# Mutating a nanobody against a bacterial CoA-binding protein

The target is a CoA-binding protein from Bacteriovoracaceae, possibly a single domain of a larger protein. The binder is a 112-residue nanobody (VHH). All structures and binding outcomes here are computed predictions, and none comes from an assay.

Target sequence: MKVVVFGYSENPERYSNMAANLLHDYKHEVVTINPRQEEELKKINTTFHTLTLYVNPQISDKYQDLLLSSKPKRVIFNPGTENPALEKKFEAQGAEVVIGCTLVMLRTQQFD

Starting nanobody: EVQLVESGGGLVQAGGSLRLSCVASGITIESHMLAWYRQPPGNERDWVATIVFDYAFYADSVKGRFTVSRDNAKNTLYLQMNSLEPEDTATYYCWDLQSNIWGQGTLVTVSS

The two are predicted to dock like this:
Amino acid sequence: MKVVVFGYSENPERYSNMAANLLHDYKHEVVTINPRQEEELKKINTTFHTLTLYVNPQISDKYQDLLLSSKPKRVIFNPGTENPALEKKFEAQGAEVVIGCTLVMLRTQQFD
Amino acid sequence: EVQLVESGGGLVQAGGSLRLSCVASGITIESHMLAWYRQPPGNERDWVATIVFDYAFYADSVKGRFTVSRDNAKNTLYLQMNSLEPEDTATYYCWDLQSNIWGQGTLVTVSS
Repeated sequence: MKVVVFGYSENPERYSNMAANLLHDYKHEVVTINPRQEEELKKINTTFHTLTLYVNPQISDKYQDLLLSSKPKRVIFNPGTENPALEKKFEAQGAEVVIGCTLVMLRTQQFD
Repeated sequence: EVQLVESGGGLVQAGGSLRLSCVASGITIESHMLAWYRQPPGNERDWVATIVFDYAFYADSVKGRFTVSRDNAKNTLYLQMNSLEPEDTATYYCWDLQSNIWGQGTLVTVSS
């Protein structure tokens, strides 16, 4: 499926980098967005299935209108990214909200 | 150079408890994604639990009975196993995502 990794880092020691690589290894189409590089934000203007978040709540609050307008079918809030208000807004849109870990879901065959 | 050494396995009656330990050397476990897997006799390794920072994730078969934790000062990962069942009989392995290193395993036998 097509997956947006919001909060991507080029540093191979960061979990968002590992997640993007593992998603690709599992044959998913991966779109990576580093929100510190504002030109990358337009990459979310695509049809995709899953939004996986690797940003703290201050950053997801800052971009919440962008994230909500992308209309993902599923949103994964990875460890340290929990944002109860945004979680409820995605649920109100009809998205599946997962409080979990993308790497765990992939390695335990719970991602699909 | 990276080593993970499990201990604490043994024979226990159903309903009993055990605590497994995994001592790490060559890494500092504080920011690592660490997991317990188990291999029942004659079967493949199954995921049991994962810890990343202070977040813990569990296989459905062990939720409410097992607790994963760590002591960063001792560089040690723990698995507290309560309400043990004969189906929990397996060799238990710890695993570190970042180094992709497995321990040697510790055998847990649960008698009925």

The site combines helical target residues (Y15, M18, L22, L103, V104, R107 and T108) with loop residues (P79, G80, E82, G100, C101 and Q110). Numbering is sequential along each chain and follows no antibody scheme.

A script chose the mutations. Each mutant was built on the best design so far, called the parent, and compared with it.

## 1. A56G

A56 lies in the nanobody's CDR2. The starting design had no reliable pose on the target, so the alanine had no contacts to assign. As a result of A56G, predicted affinity increased, and the mutant became the parent.

G56 made no consistent contact with the target, so direct packing does not explain the gain. Glycine can adopt backbone angles that alanine disfavors, which may have helped the loop position its neighbors Y55 and F57.

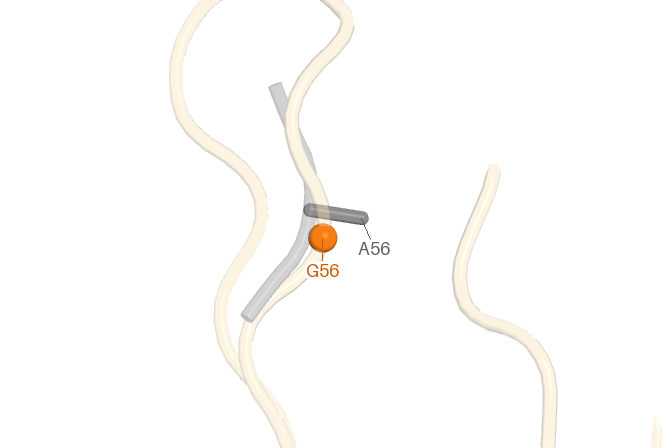
A56G, with the old side chain in gray and the new one in orange; target residues are blue in the close-ups, but none is near enough to appear here. Each close-up shows one of several predicted models, with close polar atoms joined by dashes; the text goes by what most predictions agree on, which may be fewer bonds.

## 2. V52H

V52, also in CDR2, rested against the target's Y15 and P79. With V52H, the predicted affinity of the binder for the target fell sharply, and the parent was kept.

The mutant could not be placed reliably on the target. Histidine is larger and more polar than valine, and probably fitted poorly into the space beside the tyrosine and proline rings.

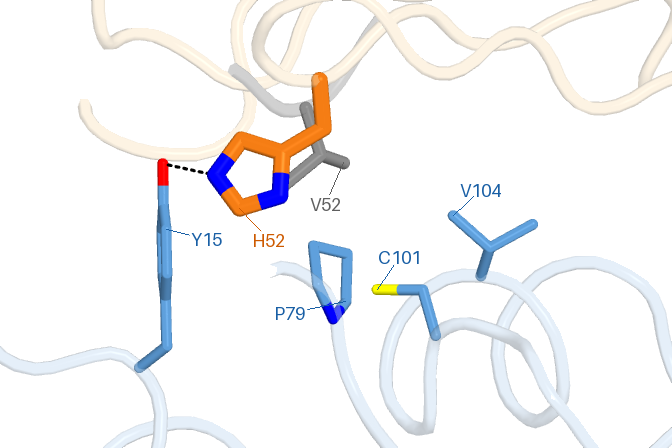
V52H beside target residues Y15, P79, C101 and V104.

## 3. F53M

The next CDR2 residue, F53, also lay against the target's Y15 and P79. The computed call for F53M was that binding went up, and this mutant took over as parent.

M53 kept the contact with P79 and gave up the one with Y15, so the contacts alone do not account for the improvement. A flexible methionine may have settled against the proline more comfortably than a rigid ring while still offering a nonpolar surface.

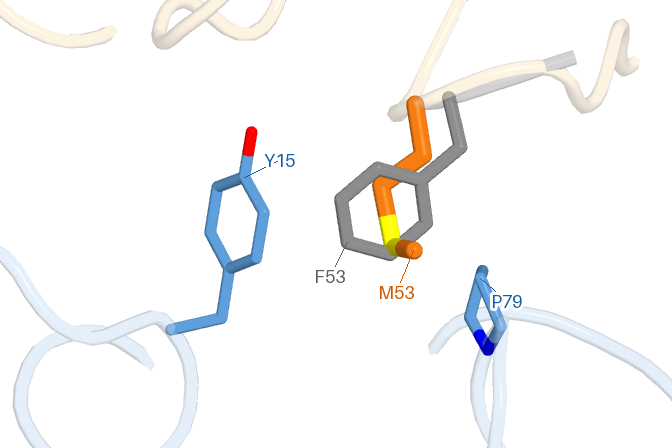
F53M with the target's Y15 and P79.

## 4. W95D

In CDR3, W95 leaned on the target's R107. The binder was modified through W95D, and its modelled affinity fell, so tryptophan stayed.

D95 had no lasting contact with the target. An acid near an arginine might suggest a salt bridge, but aspartate was probably too short to reach. The broad tryptophan ring seems better suited to lying against an arginine side chain.

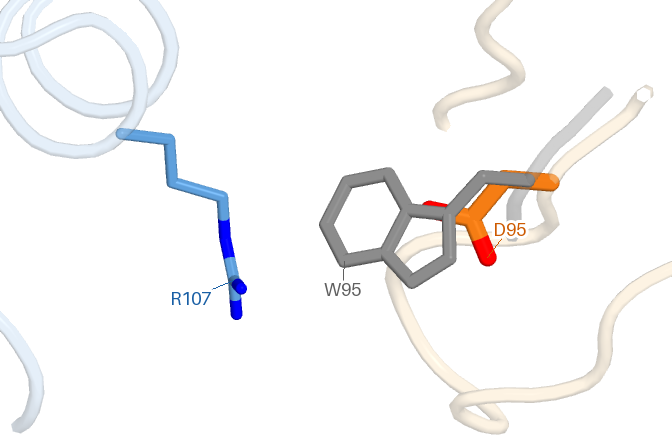
W95D near the target's R107.

## 5. F57D

F57 in CDR2 touched the target's P79, G100, C101 and V104. Mutant F57D was predicted to be strongly affinity-lowering and was dropped.

No dependable pose emerged. This patch of the target is largely nonpolar, so aspartate likely removed a broad packing surface and introduced a charge with nothing to pair with.

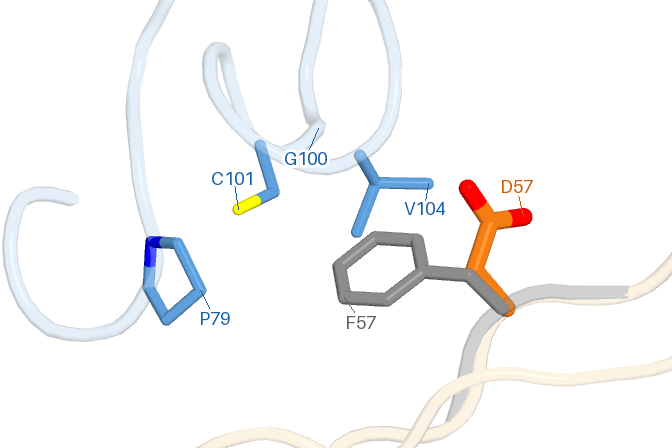
F57D laid onto the parent's pose, with target residues P79, G100, C101 and V104.

## 6. H32D

H32 in CDR1 only grazed the target's Y15. For this binder, H32D was predicted to be roughly binding-neutral, and the parent was unchanged.

D32 brushed Y15 just as lightly. With so little contact from either residue, the side chain here probably mattered little, even when it carried a charge.

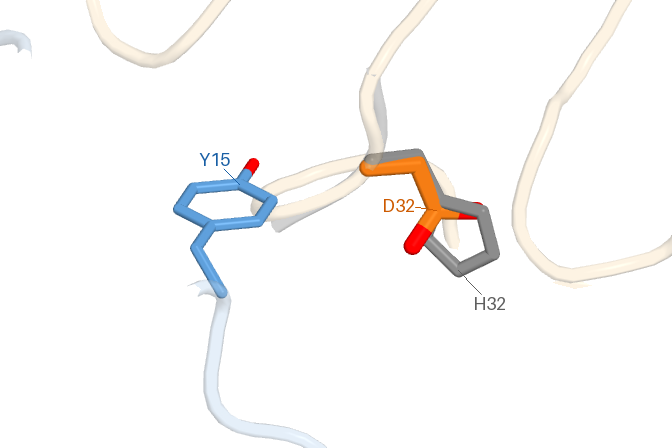
H32D next to the target's Y15.

## 7. V52W

This mutation returned to V52, the CDR2 valine set against the target's Y15 and P79. As a result of V52W, predicted affinity decreased steeply, and valine was retained.

As with histidine, the complex had no trustworthy pose. Tryptophan is hydrophobic, so polarity alone seems unlikely to explain both results. The simpler inference is that this space holds a compact side chain and has no room for a ring.

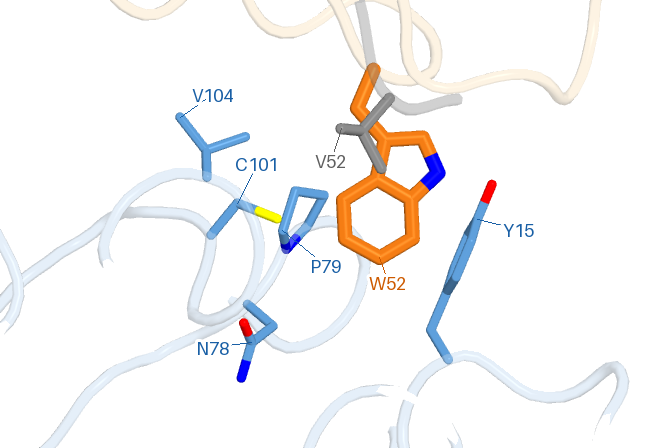
V52W among target residues Y15, N78, P79, C101 and V104.

## 8. Y55I

Y55 in CDR2 lay against the target's P79 and E82 and formed a hydrogen bond with E82. With Y55I, the computed affinity dropped a long way, and the parent stood.

The mutant lacked a convincing pose. Isoleucine is nonpolar, but has neither a flat ring to lay on the proline nor a hydroxyl to offer the glutamate. Either loss, or its branching close to the backbone, could have been responsible.

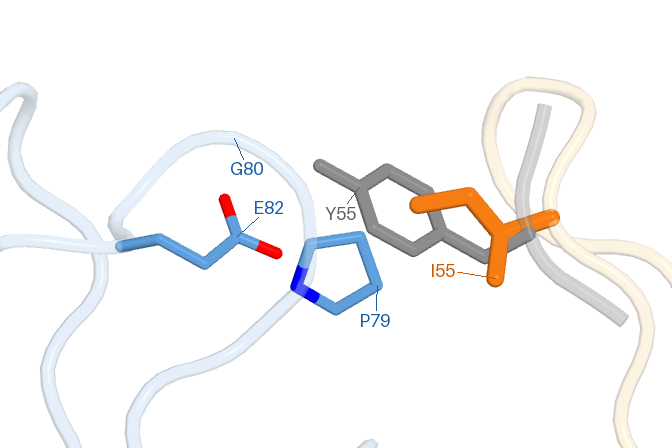
Y55I with the target's P79, G80 and E82.

## 9. L97F

L97 in CDR3 made contact with the target's R107. The prediction for L97F was that binding went up substantially, and it became the new parent, carrying A56G and F53M with it.

F97 still touched R107 and also reached M18, L22 and L103. The larger ring appears to have covered a hydrophobic patch on the target's helices that leucine had left unused. CDR2 gained contacts too: V52 now met the target's C101, and Y55 added a hydrogen bond to the backbone of G80. This suggests that the whole nanobody sat more snugly.

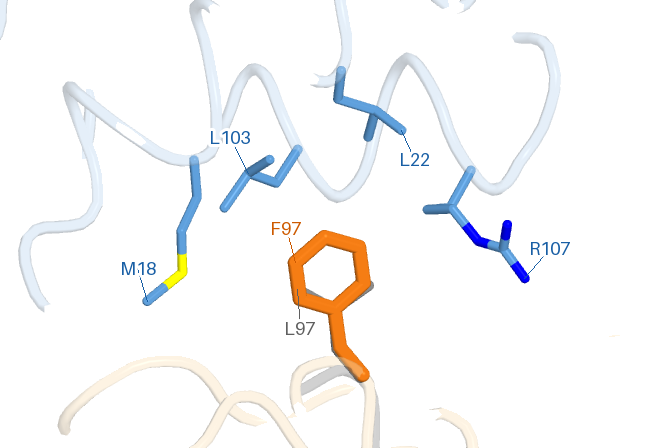
L97F with target residues M18, L22, L103 and R107.

## 10. F57V

In the new parent, F57 of CDR2 still spanned the target's P79, G100, C101 and V104. When the binder was modified through F57V, its expected affinity fell heavily, so phenylalanine stayed.

Once again the pose was unresolved. Valine brings no charge, yet it fared badly here just as aspartate had. Both are much smaller than phenylalanine, which suggests that this patch needs a broad side chain as well as a nonpolar one.

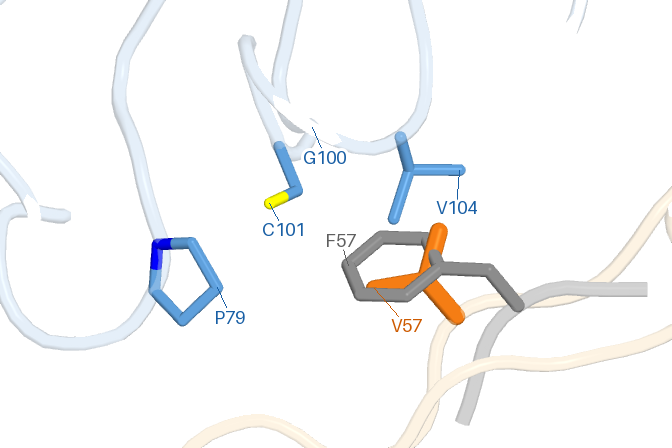
F57V facing the target's P79, G100, C101 and V104.

## 11. Y55N

By now, Y55 in CDR2 touched the target's P79 and E82 and hydrogen-bonded to both E82 and the G80 backbone. Mutant Y55N was classed as affinity-lowering in the prediction and was set aside.

N55 stayed against P79 but lost the contact with E82 and the hydrogen bonds. Asparagine can form such bonds, but was probably too short to do so here. Taken with Y55I, this suggests that the position benefits from tyrosine's combination of a ring and a far-reaching polar tip.

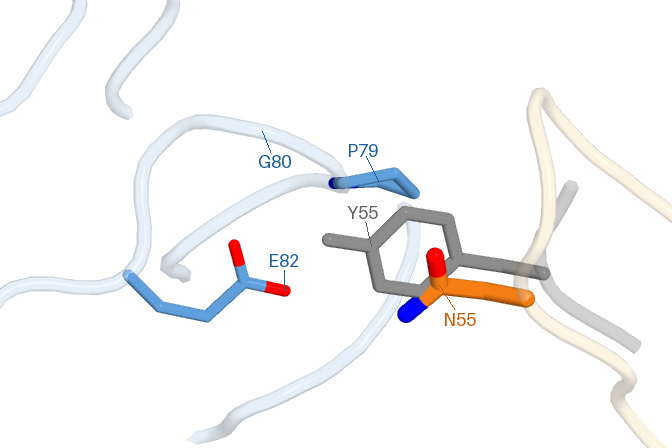
Y55N alongside target residues P79, G80 and E82.

## 12. Q98N

Q98 in CDR3 rested on the target's M18. For this binder, Q98N was predicted to hinder binding severely, and the parent was kept.

N98 only skimmed M18. Asparagine has the same amide as glutamine on a chain one carbon shorter, so reach seems to have mattered. The penalty was larger than this modest change in contact would suggest.

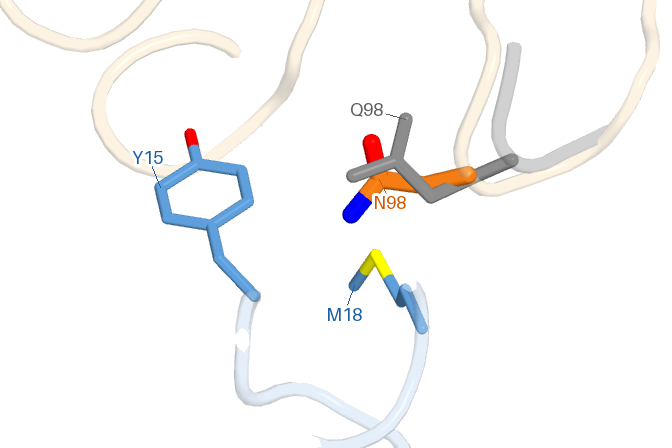
Q98N near the target's Y15 and M18.

## 13. M53G

M53, introduced earlier in CDR2, sat against the target's P79. As a result of M53G, modelled affinity decreased greatly, and methionine remained.

G53 had no persistent contact with the target, and the neighboring V52 lost its contact with the target's C101. Removing the side chain probably both uncovered P79 and loosened the loop. Methionine had outperformed phenylalanine, but the position still seems to need some nonpolar bulk.

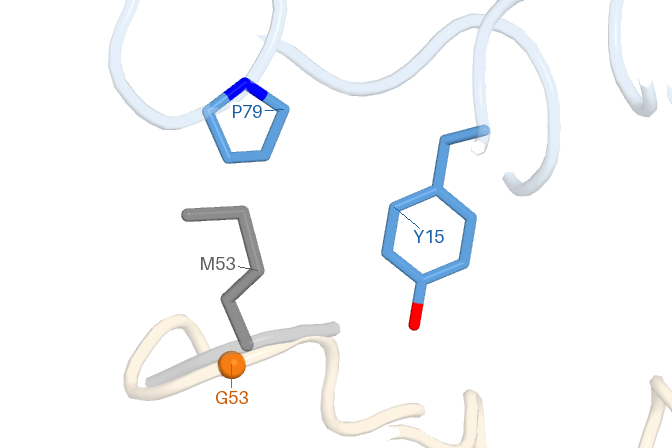
M53G with target residues Y15 and P79.

## 14. F97S

F97 in CDR3 covered the target's M18, L22, L103 and R107. With F97S, predicted affinity fell markedly, and the mutation was not carried forward.

S97 kept only a glancing contact with R107. Elsewhere the binder's M53 picked up the target's Y15, which evidently did not compensate. Serine is small and polar, and likely left the hydrophobic patch bare, in keeping with the earlier gain from leucine to phenylalanine.

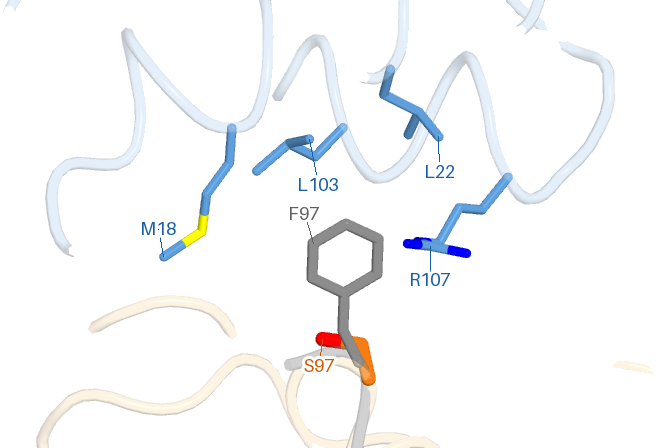
F97S opposite the target's M18, L22, L103 and R107.

## 15. Q98A

This mutation revisited Q98, the CDR3 glutamine lying on the target's M18. The computed call for Q98A was that binding went far down, so glutamine stayed.

A98 made no stable contact with the target. A polar and a nonpolar replacement had now both fared poorly, and both were shorter than glutamine. The length needed to reach M18 is the likeliest common factor.

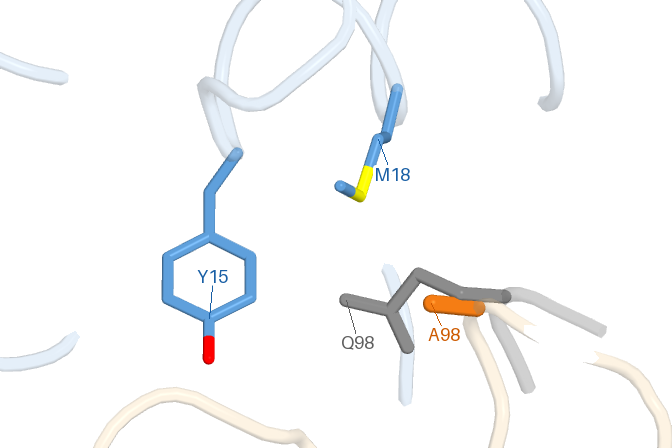
Q98A with the target's Y15 and M18.

## 16. S31D

S31 in CDR1 formed a hydrogen bond to the target's Y15 through its backbone. The binder was modified through S31D, and its predicted affinity held about steady, leaving the parent in place.

D31 made the same hydrogen bond. Because that bond uses the main chain, swapping the side chain probably had little to disturb.

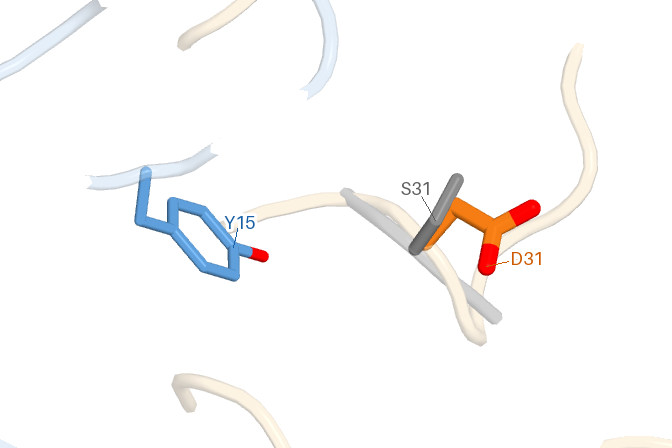
S31D beside the target's Y15.

## What this target wants from a binder

The best design overall was the mutant from section 9, which combined F53M, A56G and L97F. It was predicted to bind far better than the starting nanobody and had a well-defined modelled interface.

Final nanobody: EVQLVESGGGLVQAGGSLRLSCVASGITIESHMLAWYRQPPGNERDWVATIVMDYGFYADSVKGRFTVSRDNAKNTLYLQMNSLEPEDTATYYCWDFQSNIWGQGTLVTVSS

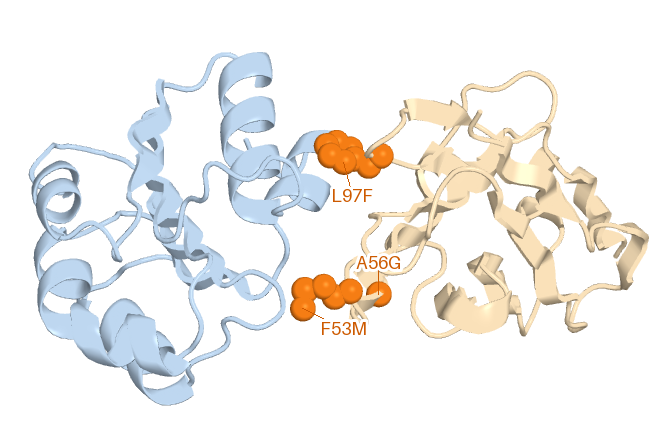
The whole final complex, with the target in pale blue, the nanobody in pale orange and the side chains that differ from the start as orange spheres.

The predictions favor large aromatic side chains at the center of the binder's interface. F97 covers the target's M18, L22, L103 and R107, while F57 spans P79, G100, C101 and V104. Y55 adds a ring against P79 and a hydroxyl that can reach E82 and the G80 backbone, and W95 lies along R107.

Around these, the predictions favor a close match in size. Binder position 52 did best with a compact valine against the target's Y15 and C101, position 53 with a flexible methionine on P79, and position 98 with a glutamine long enough to meet M18. Glycine was preferred to alanine at 56, perhaps for the shape of the loop.

The binder's M33, W47 and T50 also packed against the target's V104, with M33 extending to L103 and W47 to T108, but none was mutated. CDR1 positions 31 and 32 each accepted aspartate with little predicted effect.

The changes to avoid, on these predictions, are rings at binder position 52, shorter side chains at 55 and 98, removal of the side chain at 53, and small or charged replacements for the aromatics at 57, 95 and 97.